The target is a GIY-YIG nuclease family protein from Hyphomicrobiales; the chain modelled here may be one domain of it. GIY-YIG domains are best known for cutting DNA.

Target sequence: MDWSEFTAVADMKVTGDGNGIHVSITDVVSAQLTETVYVWLDGSGNALRIGTSKPKVSKRLLQYNRYINKALAGLGGGTPLWEANAWLDLVREQTLTAVVHQPPEIATVAGMVRPHLDIERLLIQQLNPRLNRSRR

The site lies mostly on the target's helices, with one strand residue and a few loop residues at its edge. One end is greasy, with Ile25, Val28, Val29 and Ala31 beside the polar Gln32. The other is rich in positive charge, with Lys56, Lys59, Arg66 and Lys70 set around Leu62, and Leu75 at the margin. The binder is a 70-residue minibinder that meets this surface with its first helix.

Starting binder sequence: HLSPSERARQRRIRDRRDDVNEDLELLEIDIQALEKAAGKSSAVERERARFVADAGRDLIRAIRALLAVL

Computed backbone of the complex, before any changes:
């Protein structure tokens, strides 16, 4: 996949004790973008997870800290434990990179729209990322 | 040990602290973005941005210090 229209905005690393994950914003300007598609990439550039954010993408990406680490700690939350363990296993071996794309607006009969939701759907269909599969 | 109601209270407290810490991190990111945008602006706009950024960082530091003693 060619990611040239995407910009690196965050990384995910294992915590110092090895038992959690930590997401950090690496580009504060791109972090302000709204109505975006983001992709978590492994160290080889393979798509692991595709998502969208209507508000600033930094808000969505930082939520990974909270929900993944809560699930790992047995404190509940929206992330299933199998998924939290998959994220932890990945960051124990490599730094993951989030890349972001804000699509241009397009004209519709109802006005201007950014098609971030449609792009997400199409990319998931094309790439079938490991962590987008609903199997739990 | 802790009763079910006490465990629920502790979860609510932890969740509120997590919410605040997330908002502080977001504010830090917004401040950095403001400073980068202002670097391309007039002297008046740069001075305003510096004032807001400094005040924001002081507030973040104060709130973090408060959380550390709670």
């Amino acid at each position: 996949m060619d990611w040239s229209e995407f910009t690196a905005v965050a990384d995910m690393k294992v915590t110092g004790d090895g038992n959690g994950i930590h997401v950090s914003i690496t580009d504060v300007v791109s972090a302000q973008l709204t109505e975006t598609v983001y992709v978590w990439l492994d160290g080889s550039g393979n798509a692991l997870r595709i998502g969208t954010s209507k508000p600033k993408v930094s808000k969505r990406l930082l939520q990974y800290n909270r929900y993944i680490n809560k699930a790992l700690a047995g404190l509940g939350g929206g992330t299933p434990l199998w998924e939290a363990n998959a994220w932890l296993d990945l960051v124990r071996e490599q730094t993951l990179t989030a890349v972001v794309h804000q699509p241009p607006e397009i004209a519709t009969v109802a006005g201007m729209v950014r098609p971030h939701l449609d792009i997400e759907r199409l990319l998931i269909q094309q790439l079938n990322p490991r962590l987008n599969r609903s199997r739990r | 040990h802790l009763s079910p109601s006490e465990r629920a209270r502790q979860r609510r407290i932890r969740d509120r602290r997590d919410d605040v810490n997330e908002d502080l991190e977001l504010l830090e990111i917004d401040i950095q973005a403001l400073e980068k945008a202002a670097g391309k602006s007039s002297a008046v706009e740069r001075e305003r941005a510096r004032f807001v950024a400094d005040a924001g960082r002081d507030l973040i530091r104060a709130i973090r210090a408060l959380l550390a003693v709670l």

In each round, one or more substitutions are made in the best design so far, called the baseline. Structures and outcomes alike are computed: each effect is a structure prediction model's rating of the interface, and no experiment has confirmed any of them.

The opening round combines I29Q and A33R, both in helix 1. The pair is computed to be highly unfavorable, and the starting design remains the baseline. There, the binder's Ile29 lies against the target's Ile25 and Val28, and its Ala33 touches Val28 and Gln32. The variant gets no reliable placement, perhaps because polar and charged side chains suit this greasy patch poorly.

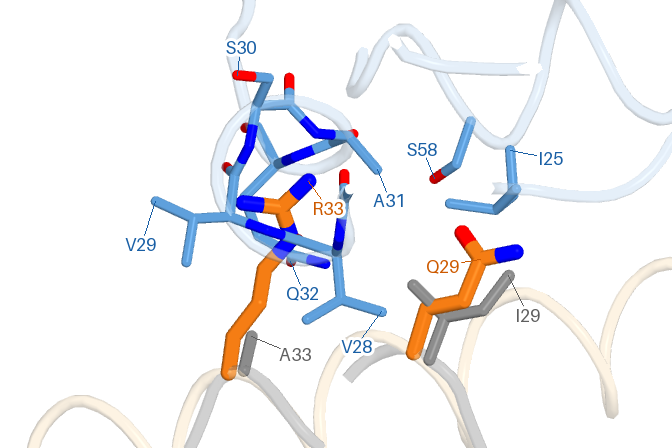
Close-up of I29Q and A33R, laid onto the earlier design's pose, with the old side chains gray, the new ones orange and target residues including Ile25, Val28 and Gln32 blue. Here and below, any dashes link polar atoms that lie close in one sampled model; the text counts only contacts that most of the models share.

Four helix 1 substitutions come next: R14A, L26Y, I29V and D30E. Predicted binding is weaker, so the baseline stands. Position 14 loses its contact with the target's Leu75, Tyr26 keeps only Lys59 of the three residues Leu26 touched (Ser58, Lys59 and Leu62), and Val29 keeps Ile25 but not Val28. Glu30 holds the salt bridge to Lys56 but not the hydrogen bond to the target's Gln32. The general loss of contact probably explains the drop, but no single change can be blamed.

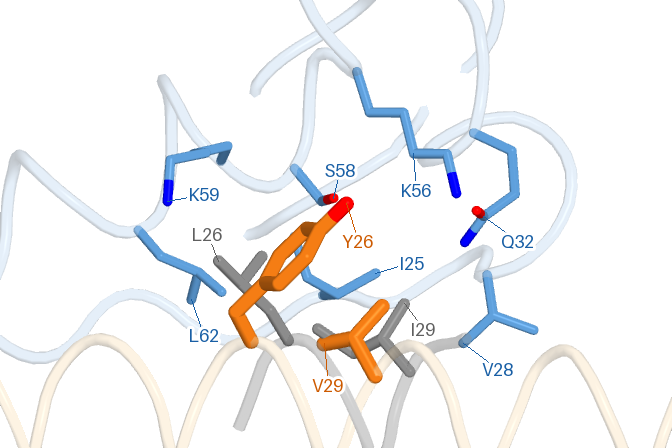
Close-up of I29V and L26Y, with target residues including Ile25, Val28, Lys59 and Leu62.

D19Q is then paired with L26F. The modelled interaction gets much weaker, and the baseline is unchanged. In the baseline, the binder's Asp19 forms a salt bridge with the target's Arg66, while Leu26 covers Ser58, Lys59 and Leu62. Glutamine carries no charge to pair with Arg66, which may contribute, but the variant's pose is too uncertain to show what either new side chain does.

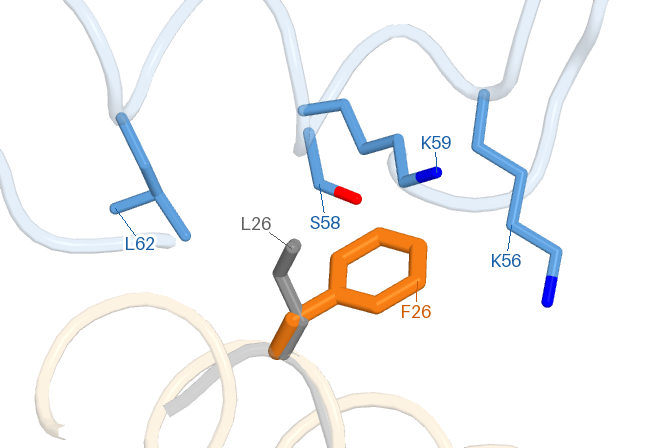
Close-up of L26F, with target residues Lys56, Ser58, Lys59 and Leu62.

The following round joins E22L and K36A. It scores about level with the baseline, which is kept. Leu22 gives up Glu22's salt bridge to Arg66 and rests on the target's Leu62 instead; Ala36 has only a trace of Lys36's contact with the target's Val29. The new greasy contact may offset the lost charge pairing.

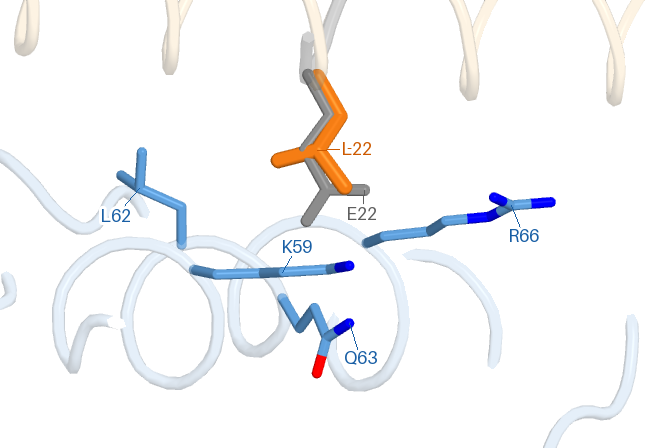
Close-up of E22L, with target residues Lys59, Leu62, Gln63 and Arg66.

D19A and E22R are tried together. The result falls far below the baseline, which again stays in place. Both original residues, Asp19 and Glu22, form salt bridges with the target's Arg66. The pair removes both negative charges and adds a positive one, so repulsion is a plausible reason for the loss of a dependable pose.

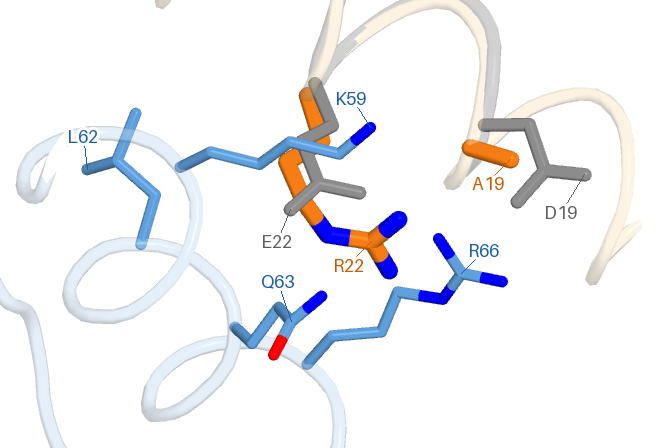
Close-up of E22R and D19A, laid onto the earlier design's pose, with target residues Lys59, Leu62, Gln63 and Arg66.

Now L26V in helix 1 is combined with A38G in the loop after it. The pair is computed to be favorable, and this design becomes the baseline. Val26 touches only the target's Lys59, where Leu26 also reached Ser58 and Leu62, and position 38 meets nothing before or after. Elsewhere, the binder's Asp23 gains a salt bridge with Lys59, and Asp30 now lies against Lys56. The smaller side chain may let these acids settle closer to the lysines.

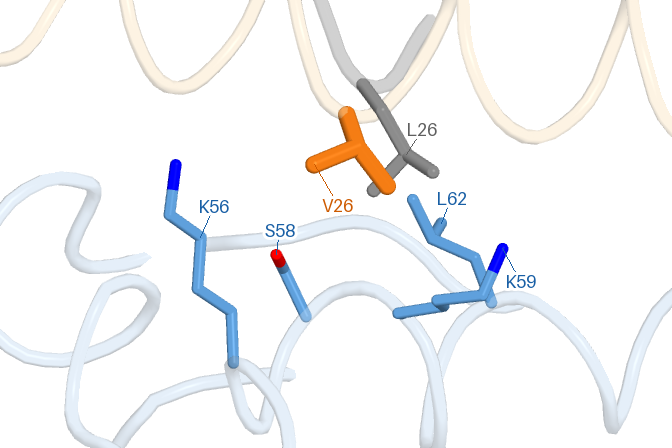
Close-up of L26V, with target residues Lys56, Ser58, Lys59 and Leu62.

I29V returns, this time with V69Q in helix 2. Predicted binding is essentially unchanged, and the baseline is retained. Val29 touches the target's Ile25 and Val28 just as Ile29 did, and position 69 makes no steady contact in either form. Valine, also greasy and only slightly smaller, appears to be a fair stand-in here.

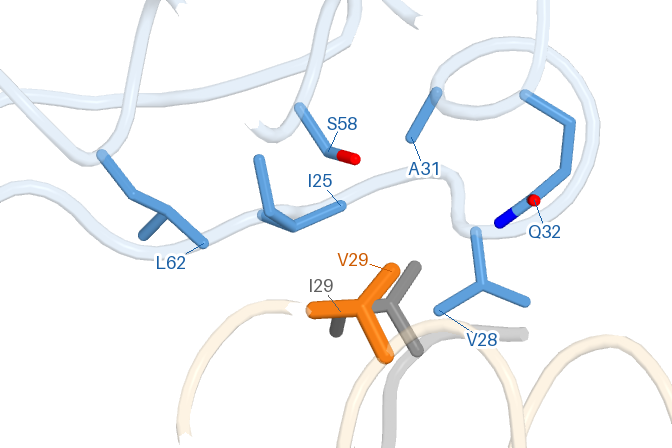
Close-up of I29V, with target residues including Ile25, Val28 and Leu62.

Two tyrosines enter together through D19Y and Q32Y. The modelled interaction is much weaker than the baseline's, so neither is kept. Tyr19 still lies against the target's Arg66 but without the salt bridge, and Tyr32 still touches Val28, as the binder's Gln32 did. Ala33 loses its contact with the target's Gln32. These modest shifts do not explain so large a fall.

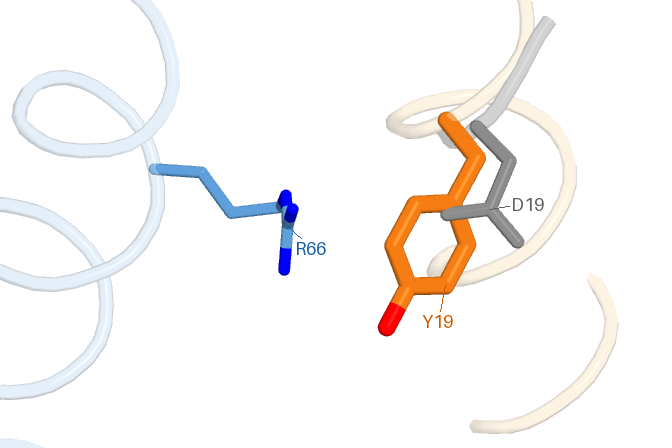
Close-up of D19Y, with target residue Arg66.

D15E is joined by V26L, which restores the starting residue at position 26. The variant scores below the baseline and is set aside. Glu15 keeps the salt bridge to the target's Lys70, and Leu26 regains Ser58 and Leu62 beside Lys59. At the same time, Asp23 loses its salt bridge with Lys59 and Asp30 its close contact with Lys56. Wider greasy contact may not make up for weaker pairing with the lysines.

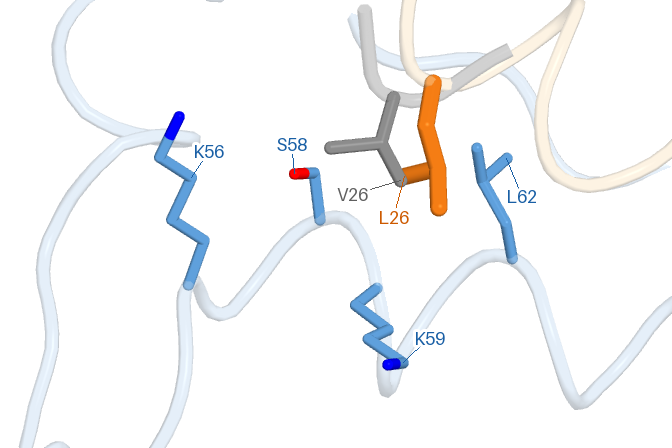
Close-up of V26L, with target residues Lys56, Ser58, Lys59 and Leu62.

Four polar substitutions follow: Q10R, D18E, D23N and E25Q. There is no real change in predicted binding, and the baseline holds. Glu18 keeps Asp18's contact with Arg66 and its salt bridge to Lys70. Asn23 has a hydrogen bond to Lys59 in place of a salt bridge, while the binder's Asp19 switches its salt bridge from Arg66 to Lys59. Position 10 stays clear of the target, and position 25 only grazes Leu62. The charge network seems to rearrange without net gain.

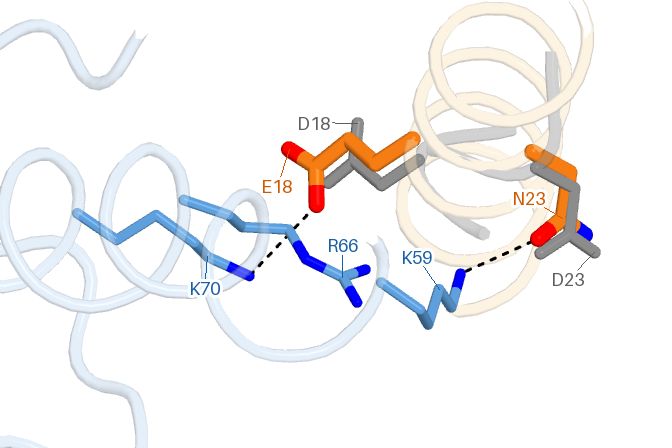
Close-up of D18E and D23N, with target residues Lys59, Arg66 and Lys70.

D18G, D19T, D30E and Q32T are made at once. The set is computed to be strongly unfavorable, and the baseline stays. Asp18, Asp19 and Asp30 pair with the target's Lys70, Arg66 and Lys56 respectively, and the binder's Gln32 touches Val28. Two of those three acids are gone, a likely reason that the predicted pose becomes unreliable.

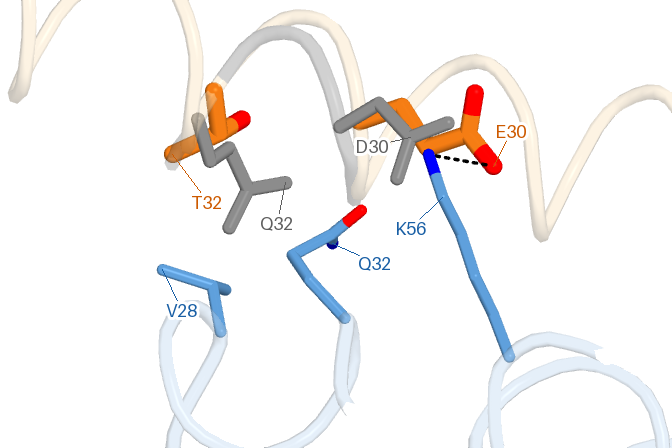
Close-up of D30E and Q32T, with target residues Val28, Gln32 and Lys56.

D18W is paired with D30L. Predicted binding is far weaker, and the baseline is not replaced. Both substitutions remove an acid: Asp18 bridges to the target's Lys70, and Asp30 bridges to Lys56 and hydrogen-bonds to Gln32. Losing both charges may be too costly, though without a trustworthy pose the two effects cannot be separated.

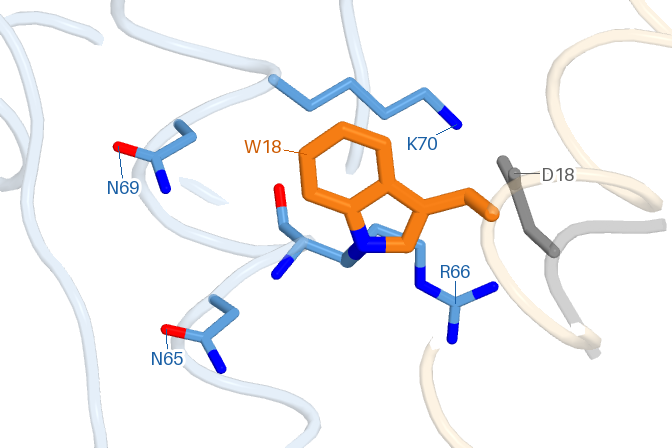
Close-up of D18W, with target residues Asn65, Arg66, Asn69 and Lys70.

V26D and I29K put charges at two greasy positions. The design lands far below the baseline, which carries on. Val26 had rested on the target's Lys59, and Ile29 on Ile25 and Val28. Lysine is a poor match for that last pair, which may be why the model finds no convincing pose.

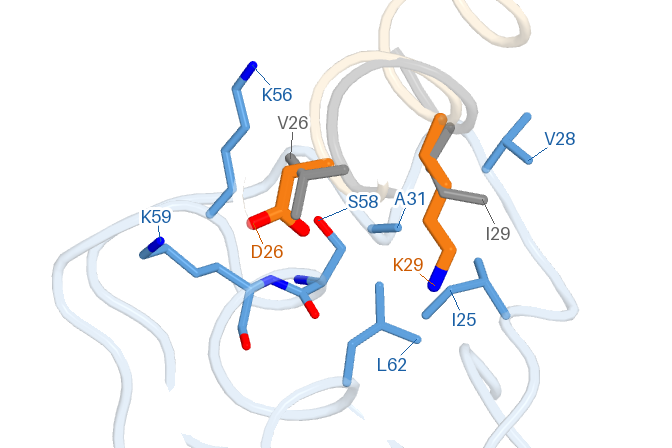
Close-up of V26D and I29K, laid onto the earlier design's pose, with target residues including Ile25, Val28, Lys59 and Leu62.

D18A, E22N, I29L and A33I are introduced as a group. The interaction is modelled as much weaker, and the baseline is kept. Two acids facing the target's Arg66 and Lys70 disappear, while the greasy side chains beside Val28 are reshaped or enlarged. Lost charge pairing is a reasonable suspicion, but the group cannot be untangled.

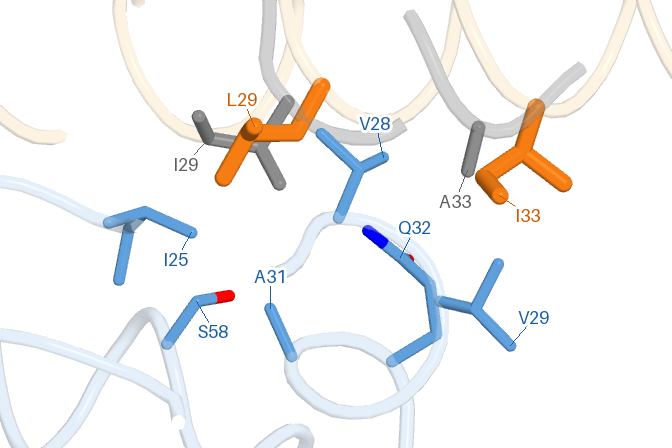
Close-up of I29L and A33I, with target residues including Ile25, Val28, Val29 and Gln32.

R14K, D18T, E25S and A33V are combined. This too scores far below the baseline, which remains. Asp18's salt bridge to the target's Lys70 cannot form with threonine, and Val33 is bulkier than the alanine that fits against Val28 and Gln32. Arg14 had no steady contact to lose, and Glu25 very little. Either of the first two changes could contribute.

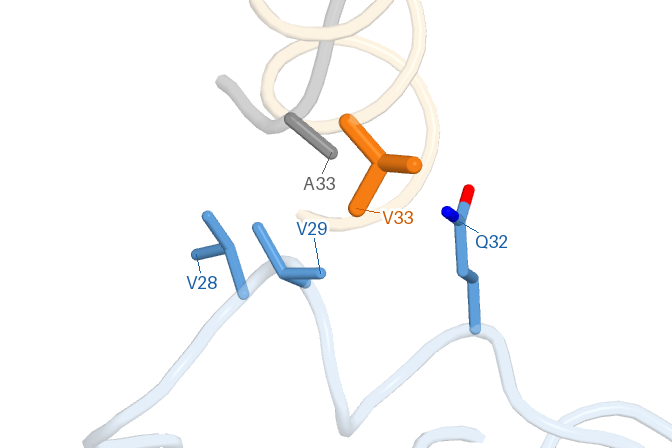
Close-up of A33V, with target residues Val28, Val29 and Gln32.

D18W is tried again, now beside R17K. Predicted binding is stronger, and the design becomes the new baseline. Position 17 touches nothing in either form. Trp18 gives up the salt bridge to Lys70 but spreads over the target's Arg66, Asn69, Lys70 and Leu75, and the binder's Glu25 gains a hydrogen bond to Asn65. The broad aromatic surface probably outweighs the lost charge, even though Asp23 and Asp30 give up some contacts.

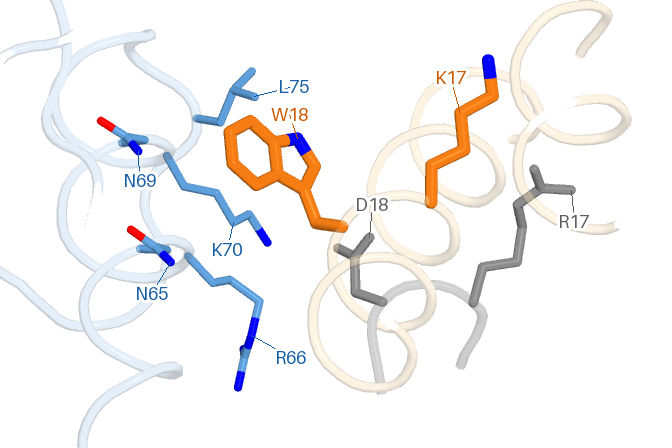
Close-up of D18W and R17K, with target residues Asn65, Arg66, Asn69, Lys70 and Leu75.

D19Y, E25A and I29V in helix 1 are joined by S41R in the loop. Together they are computed to be favorable, and the baseline moves to this design. Tyr19 replaces the salt bridge to the target's Arg66 with a hydrogen bond and close contact. Ala25 loses the hydrogen bond to Asn65, Val29 keeps Ile25 and Val28, and Arg41 touches nothing. Tyrosine's ring and hydroxyl may suit Arg66, though the gain belongs to the group.

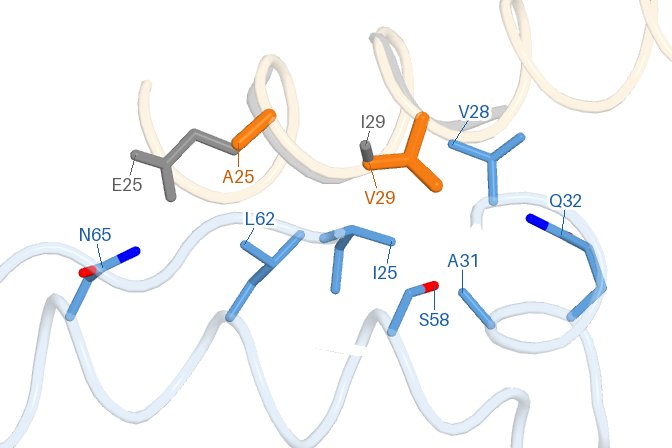
Close-up of I29V and E25A, with target residues including Ile25, Val28, Leu62 and Asn65.

This last design is the best overall, and its predicted binding is far stronger than that of the starting binder.

Final binder sequence: HLSPSERARQRRIRDRKWYVNEDLAVLEVDIQALEKAGGKRSAVERERARFVADAGRDLIRAIRALLAVL

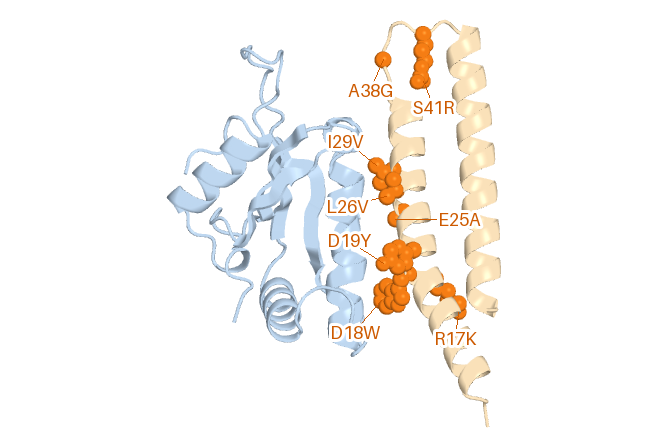
The whole final complex, with the target pale blue, the binder pale orange and the side chains that differ from the start shown as orange spheres.

The predictions favor a single binder helix whose two ends do different jobs. Towards the target's Ile25 and Val28, position 29 wants a medium-sized greasy side chain: valine serves about as well as isoleucine, while glutamine, lysine and leucine appear only in failed combinations. Position 33 is best left as alanine, since arginine, isoleucine and valine all fall in failing groups. At position 26, valine is favored over leucine, and aromatic or acidic replacements occur only in losing rounds.

Around the target's basic residues, acids are worth keeping at position 15 for Lys70, position 22 for Arg66 and position 30 for Lys56 and Gln32. Position 22 tolerates leucine in one round, but arginine and asparagine sit in failures. No round that alters Asp30 succeeds, even with glutamate. Aromatics can replace acids where they cover a basic residue broadly, as Trp18 and Tyr19 do in the final design. Each also appears in a failed round, so the accompanying substitutions seem to matter.

What to avoid, then, is charge in the greasy patch, extra bulk at position 33, and removal of several acids at once without new contacts to replace them. Most of these substitutions were tested in groups, so these are leanings rather than rules.